The starting design was a 64-residue minibinder that laid a four-stranded sheet and a helix against its target, a JAB domain-containing protein from Actinomycetota. All structures here were predicted, and every gain or loss in binding is a computer model's judgment of them, not a measurement.

Target sequence: MDLFAAIREAMISHARRCLPEEACGLLAFDGAGALRRAYCLANADHSATGFTVDPDDHFRVLGDAETRGWTVGGVFHSHPVSAATPSRTDIARSLDPTWLHVIVGLVDTDVPDVRGWRITDGEATEEPLVLVPPIASPEEKGGA

Starting binder sequence: MEIYKRRYETNGITQDFILIKDDDGTFRAVLYDVNKKRLIYEYKINREQFERLKKEIRAYYESQ

A model of the two together, with the target as the first chain:
């Protein structure tokens, strides 16, 4: 899965701002299956060890994604003090194996660890995230 | 049981955001993948959240 630098930085910045609590948000994809946006949201649990997306925020995000031609098909959250791997709780809460789960590990806040996962039948499998660097302005004329 | 839903159809994927007032008076919200007939997520919500989201769903359909 390609991860554009701007999206990666948005998740990291949000995760840092939420410390010591877990950060969370939703992921939206375009018709080609590309990750287009991380919606950085409040953690309704206000907890360092768990997260809940606020249902009002989830509803609003679904509407915004629709207006942009995107589908919400993933979630991200942070691990302030543990590795960027799904916990037993993260696995138990996953109901749709087609969703992308991104975890931002902040064991070292200066060197964030951002990893993607699919969770199927109680088992997490890593989805490699391939960093797509920002496009240099002079090189990318009239484009991204 | 009372049910209100907002359907999203984008890129061949259909998802329903569903508000439910159960017969015992409890409230929940569900995101449902219509194509796969599978729950994506379920929330316990309170009456205030239910009524607010119900109004938003109704306003959406009235604006269509």
């Amino acid at each position: 899965m390609d991860l554009f630098a701007a999206i990666r930085e948005a998740m990291i910045s949000h995760a840092r701002r939420c410390l010591p609590e877990e950060a969370c948000g939703l992921l939206a994809f375009d018709g080609a299956g590309a990750l287009r946006r991380a919606y950085c949201l409040a953690n309704a649990d206000h907890s360092a060890t768990g997260f809940t997306v606020d249902p009002d925020d989830h509803f609003r995000v679904l509407g915004d994604a629709e207006t942009r031609g995107w589908t919400v098909g993933g979630v991200f959250h942070s691990h302030p003090v543990s590795a960027a791997t799904p916990s037993r709780t993260d696995i138990a809460r996953s109901l749709d194996p087609t969703w992308l789960h991104v975890i931002v590990g902040l064991v070292d806040t200066d060197v964030p660890d951002v990893r993607g996962w699919r969770i199927t039948d109680g088992e997490a499998t890593e989805e490699p995230l391939v960093l797509v660097p920002p496009i240099a302005s002079p090189e990318e004329k009239g484009g991204a | 049981m009372e049910i209100y839903k907002r359907r999203y159809e984008t890129n061949g994927i259909t998802q329903d955001f569903i508000l439910i007032k159960d017969d015992d008076g409890t409230f929940r919200a569900v995101l449902y993948d219509v194509n796969k007939k599978r729950l994506i997520y379920e929330y316990k919500i309170n009456r205030e959240q239910f009524e607010r989201l119900k109004k938003e769903i109704r306003a959406y359909y009235e604006s269509q």

The binder's Arg6, Phe17, Leu53, Glu56 and Ile57 gathered around Phe59 on a target helix, with binder Tyr8 further along at target Leu62 and Glu66. On one flank, binder Thr10 and Gln15 hydrogen-bonded to the target strand carrying Thr71 and Val72. Elsewhere, binder Tyr43 met target Pro55 and His58, while binder Asp33 and Arg38 faced Asp96 in a target loop. Each candidate was made from the running best and compared with it.

The first candidate, Phe17Leu, sharply decreased predicted affinity. On the binder's second strand, phenylalanine had touched both Phe59 and Leu62 of the target. Leucine reached only Phe59, and binder Ile57 lost its own contact with that ring. The smaller side chain probably left this hydrophobic cluster underfilled.

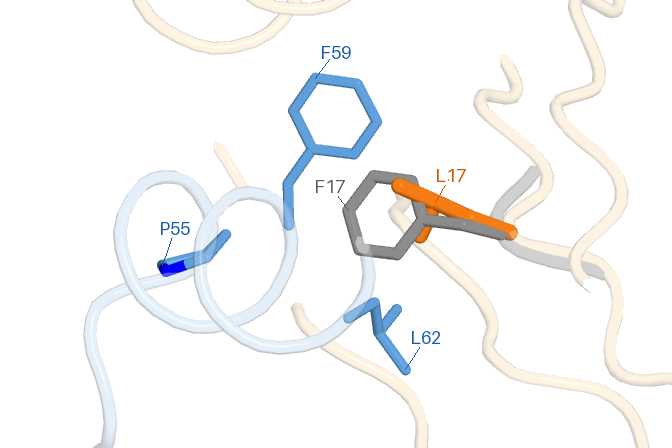
Phe17Leu near target Pro55, Phe59 and Leu62, with the old side chain gray, the new one orange and target residues blue, as in all close-ups. Each close-up shows one of several predicted models, with close polar atoms joined by dashes; a bond that most other predictions lack is treated as absent in the text.

Thr10Phe/Leu53Glu was inferior by the score. Phenylalanine on the first strand lay against target Trp70 and Thr71 but lost the backbone hydrogen bond with Thr71. In the binder helix, glutamate gave up leucine's contact with target Phe59 and brought a negative charge beside target Asp56, though it hydrogen-bonded to that residue's backbone. Either change could have been responsible.

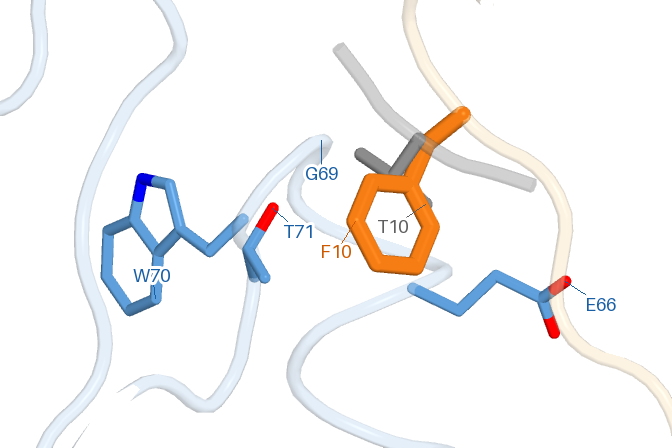
Thr10Phe with target Glu66, Gly69, Trp70 and Thr71.

With Arg38Val/Leu53Lys, the binder was much less likely to bind, by the model. Valine on the fourth strand lost arginine's salt bridge to target Asp96 and its contact with Pro97. Lysine still touched target Phe59 and added a salt bridge to Asp56, so an attractive new charge pair did not guarantee a better interface.

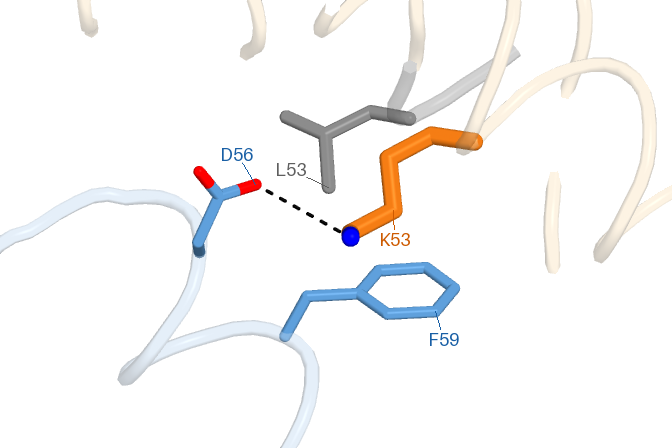
Leu53Lys with target Asp56 and Phe59.

Gln15Asp/Ile57Pro underperformed badly in silico. Binder Gln15 had hydrogen-bonded to the backbone of target Val72, and Ile57 had rested against target Phe59. The new complex could not be placed reliably, so its contacts are unknown. Aspartate lacks glutamine's amide donor and proline disrupts helices, making both plausible causes.

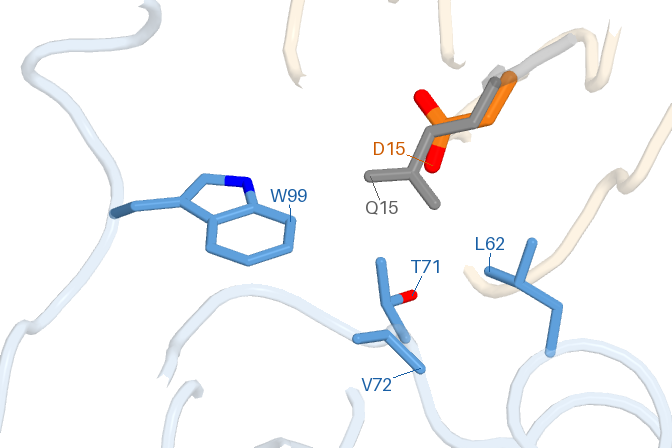
Gln15Asp with target Leu62, Thr71, Val72 and Trp99.

Predicted affinity decreased with Arg6Lys/Ile45Val. Lysine on the first strand kept the contact with target Phe59 and the salt bridge to Glu66, and valine in a binder loop still met target Pro55. Both side chains were smaller, but the contacts offer no clear explanation.

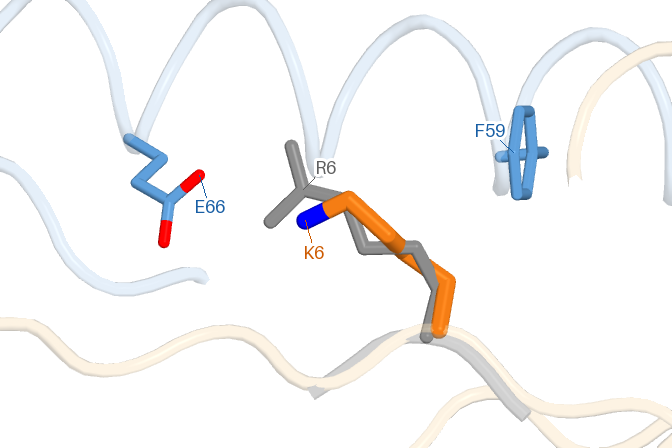
Arg6Lys with target Phe59 and Glu66.

Tyr43Trp was superior by the score and became the running best. Tyrosine on the fourth strand had touched target Thr52, Pro55 and His58, hydrogen-bonding to the histidine. Tryptophan stayed against Pro55 and His58 and bonded instead to the backbone of target Val53. Binder Leu31 also reached His58, and binder Gln49 bonded to target Asp56. The broader ring may have settled this region more snugly.

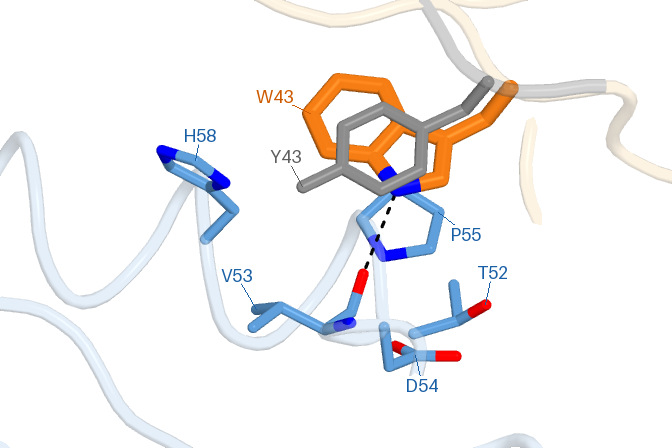
Tyr43Trp with target Thr52, Val53, Asp54, Pro55 and His58.

Tyr8Phe/Asp33Asn increased predicted affinity and was carried forward, with Trp43, as the running best. Without its hydroxyl, the ring at binder position 8 added target Phe59 and Gly63 to its contacts with Leu62 and Glu66. On the third strand, asparagine replaced a likely repulsion from target Asp96 with a hydrogen bond. Binder Thr10 also gained hydrogen bonds to target Trp70 and Thr71. Both changes made chemical sense, but neither was tested alone.

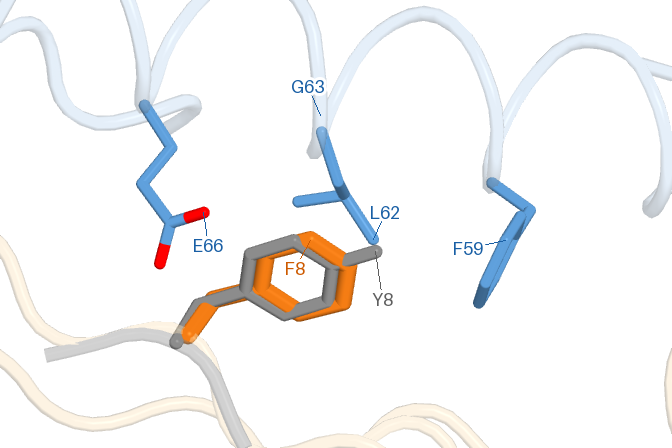
Tyr8Phe with target Phe59, Leu62, Gly63 and Glu66.

Gln15Lys/Glu56Gln left predicted affinity essentially unchanged, and the running best stood. Lysine preserved the hydrogen bond to the backbone of target Val72, suggesting that another long donor could serve. Glutamine in the binder helix leaned on target Phe59 as glutamate had.

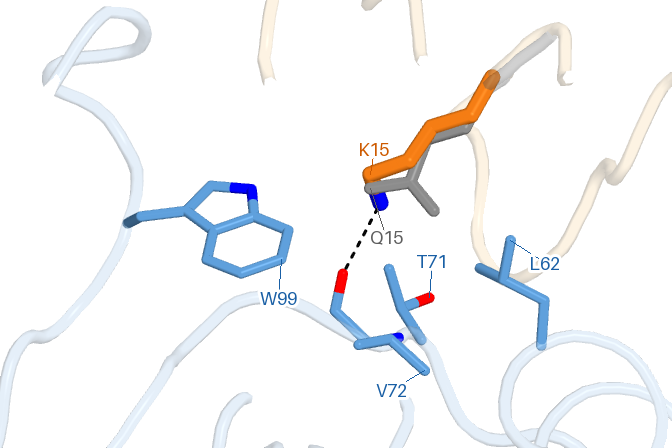
Gln15Lys with target Leu62, Thr71, Val72 and Trp99.

Phe8Leu/Ile18Thr was about equal by the score. Leucine kept target Leu62 and Glu66 but no longer reached Phe59 or Gly63, while binder position 18 made no lasting target contact in either form. The ring's wider reach therefore seemed dispensable.

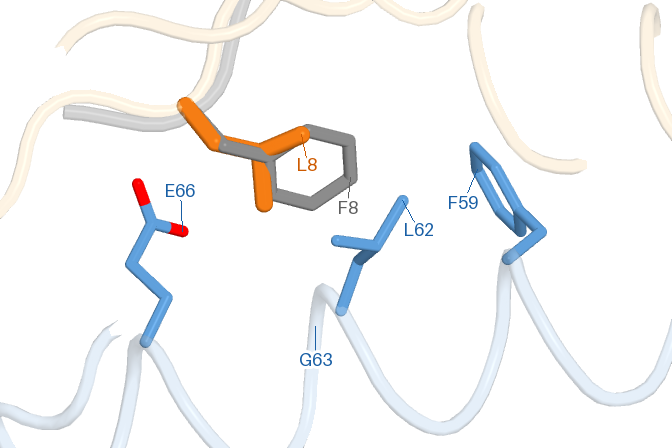
Phe8Leu with target Phe59, Leu62, Gly63 and Glu66.

Glu9Pro performed much like the running best in silico. Both residues only grazed target Glu66 from the first strand. The neighboring binder Thr10 lost its recently gained hydrogen bonds to target Trp70 and Thr71, which suggests that they contributed little.

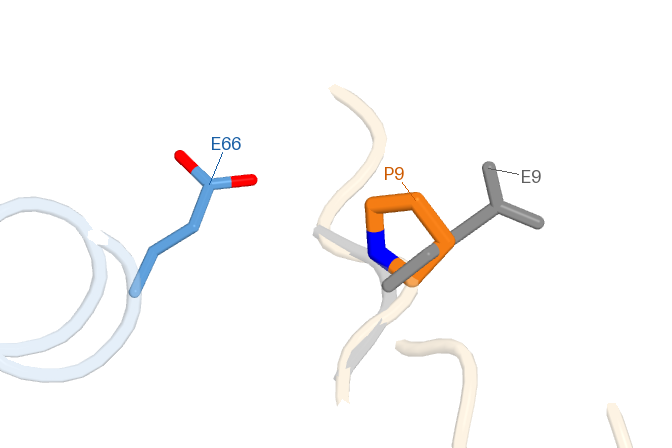
Glu9Pro with target Glu66.

The reversion Trp43Tyr was about as likely to bind, by the model, and tryptophan was retained. Tyrosine exchanged the bond to the target's Val53 backbone for its former one to His58, and touched Thr52 and Pro55. Tryptophan's earlier advantage thus did not reappear alongside binder Phe8 and Asn33. It may have been modest or dependent on the surrounding sequence.

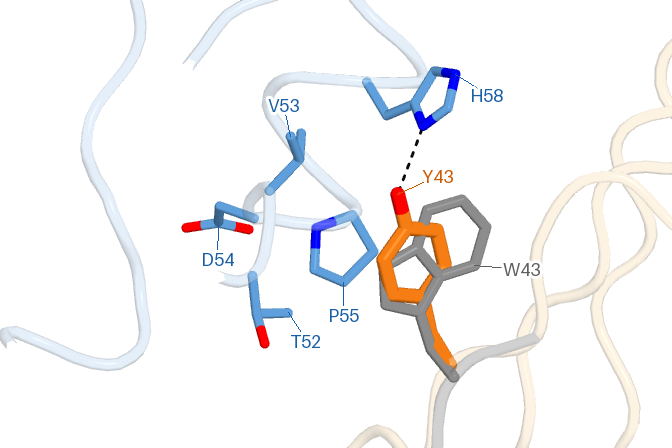
Trp43Tyr with target Thr52, Val53, Asp54, Pro55 and His58.

Thr10Ser made no appreciable difference to predicted affinity. Serine lost threonine's close fit against target Glu66 and Trp70, but kept the backbone bond with Thr71 and hydrogen-bonded to the backbones of Gly69 and Trp70. Threonine's methyl group appeared unnecessary.

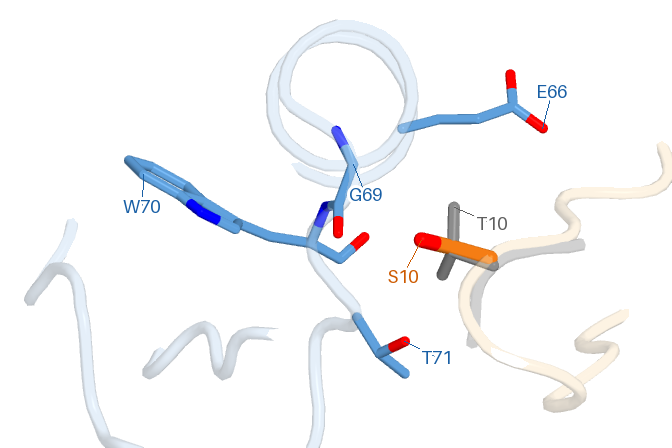
Thr10Ser with target Glu66, Gly69, Trp70 and Thr71.

Phe17Val/Ile57Leu underperformed in silico. Both binder positions touched target Phe59 before and after, so a missing partner was not the explanation. A loss of bulk at position 17 would fit the earlier leucine result, although the helix change may have contributed.

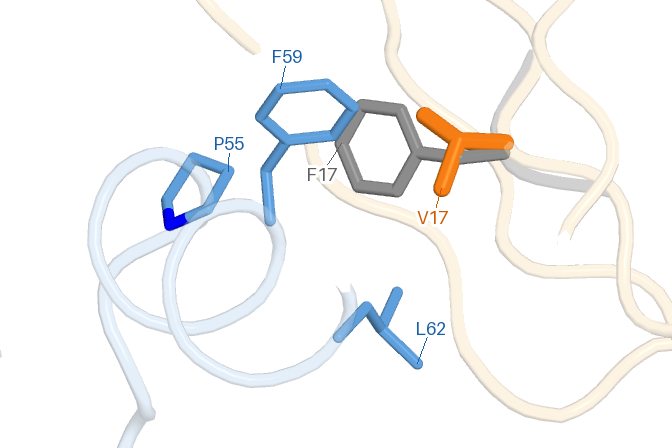
Phe17Val with target Pro55, Phe59 and Leu62.

By the score, Arg7Ser/Leu39Val was level with the running best. Binder position 7 stayed at the fringe of target Glu66. On the fourth strand, leucine had only brushed target Leu95 and Asp96, and valine made firmer contact with Leu95 without evident benefit.

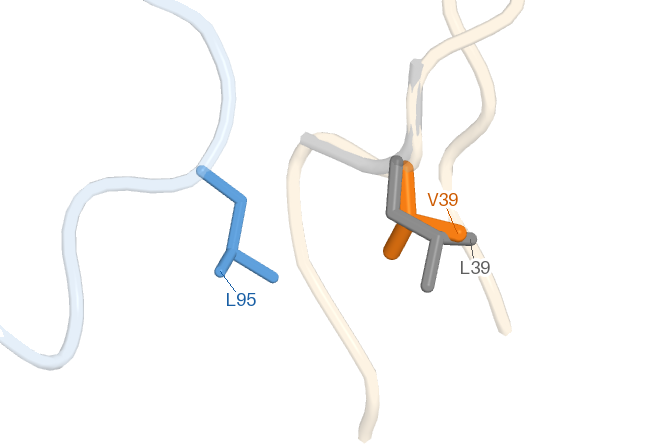
Leu39Val with target Leu95.

Predicted affinity held steady with Asn33Gln. The longer amide lost the hydrogen bond to target Asp96 and scarcely contacted it, while binder Arg38 settled back against that aspartate. If position 33 had helped earlier, removing the negative charge probably mattered more than making the bond.

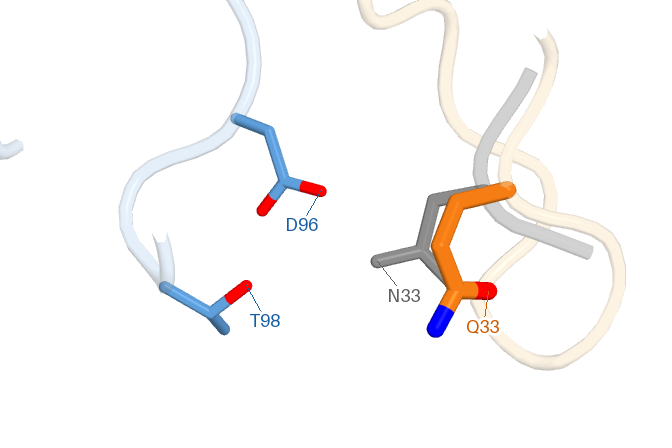
Asn33Gln with target Asp96 and Thr98.

Asn11Ser was neither more nor less likely to bind, by the model. From a binder loop, asparagine had touched target Gly31 and hydrogen-bonded to Thr71 and the Gly69 backbone. The shorter serine lost those bonds and only skimmed the glycines, at no apparent cost.

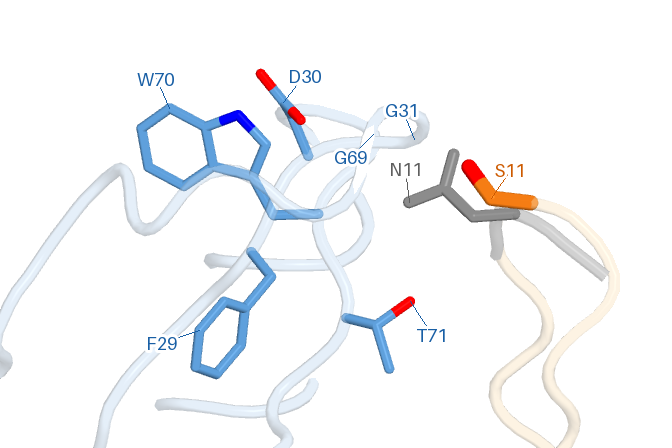
Asn11Ser with target Gly31, Gly69, Thr71 and their neighbors.

Asn11Met roughly matched the running best in silico. Methionine kept the contact with target Gly31 but made none of asparagine's hydrogen bonds. With both a small polar and a long hydrophobic side chain tolerated, this loop position appeared to contribute little.

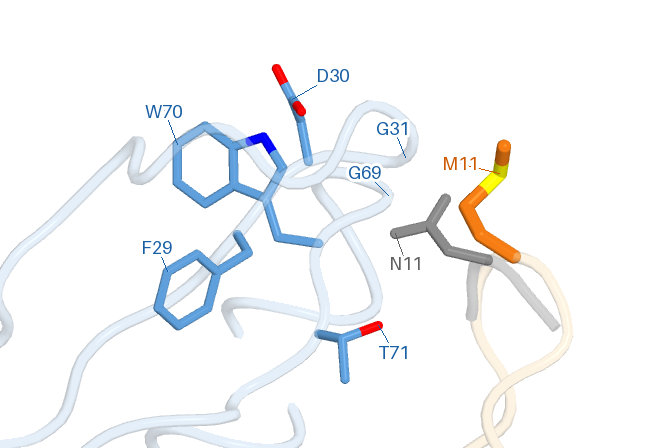
Asn11Met with target Gly31, Gly69, Thr71 and their neighbors.

Phe8Arg/Arg52Pro decreased predicted affinity. Arginine at binder position 8 formed a salt bridge with target Glu66 but lost Phe59 and Gly63. Leucine had lost those same contacts harmlessly, so suspicion falls more on the charge beside target Leu62, or on the proline. That change removed the salt bridge to target Asp56 and may have strained the binder helix.

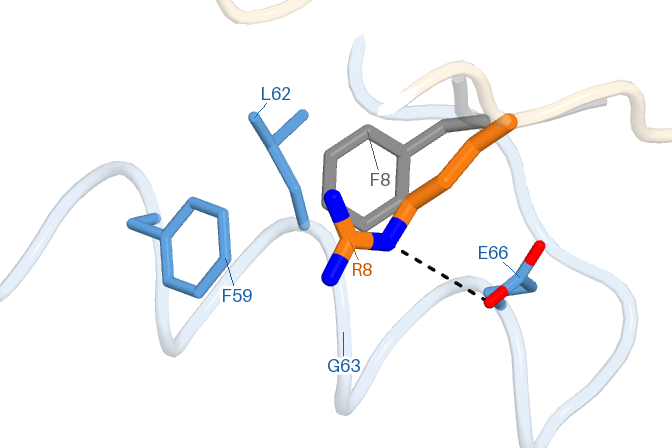
Phe8Arg with target Phe59, Leu62, Gly63 and Glu66.

Thr10Glu/Lys36Thr was comparable to the running best by the score. Glutamate placed a negative charge near target Glu66 and lost threonine's side-chain hydrogen bonds, but preserved the backbone bond with Thr71. In a binder loop, position 36 traded contact with target Thr98 for a hydrogen bond to Asp96. The changes may have been individually mild or may have offset each other.

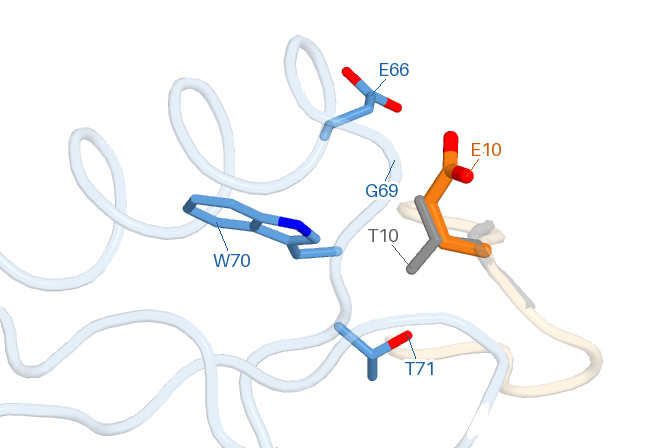
Thr10Glu with target Glu66, Gly69, Trp70 and Thr71.

The best design overall was Tyr8Phe/Asp33Asn/Tyr43Trp. It was far superior to the start by the score, and its interface was predicted with confidence.

Final binder sequence: MEIYKRRFETNGITQDFILIKDDDGTFRAVLYNVNKKRLIYEWKINREQFERLKKEIRAYYESQ

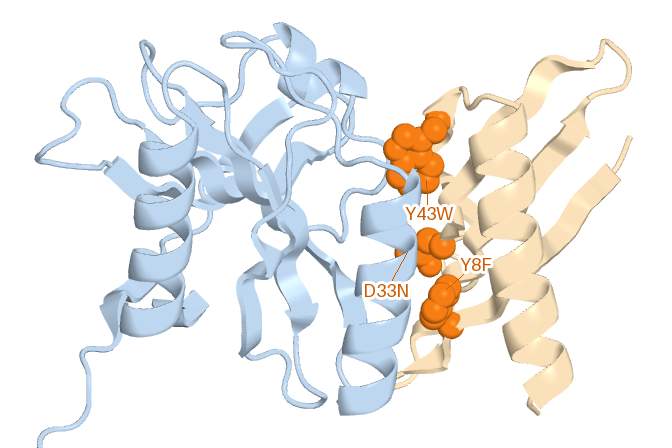
The whole final complex, with the target pale blue, the binder pale orange and the side chains that differ from the start as orange spheres.

For this target, the predictions favor a hydrophobic core against the helix bearing Phe59 and Leu62. The clearest preference is for phenylalanine at binder position 17, supported by phenylalanine or leucine at 8, with Leu53 and Ile57 best left in place. Beside target Pro55 and His58, they favor an aromatic hydrogen-bond donor at binder position 43, with tryptophan at least as good as tyrosine.

Around that core, the predictions favor a neutral amide at binder position 33 facing target Asp96, a long donor at 15 for the target's Val72 backbone, and a residue at 10 that preserves the backbone bond with target Thr71. Binder Arg6, Arg38, Ile45 and Arg52 are prudent to keep, though each was replaced only in a paired change. Binder positions 7, 9, 11, 18, 36 and 39 look permissive. The predictions argue against shrinking Phe17 and, less firmly because the changes came in pairs, against prolines in the binder helix or charges at binder positions 8 and 53, even where a salt bridge can form.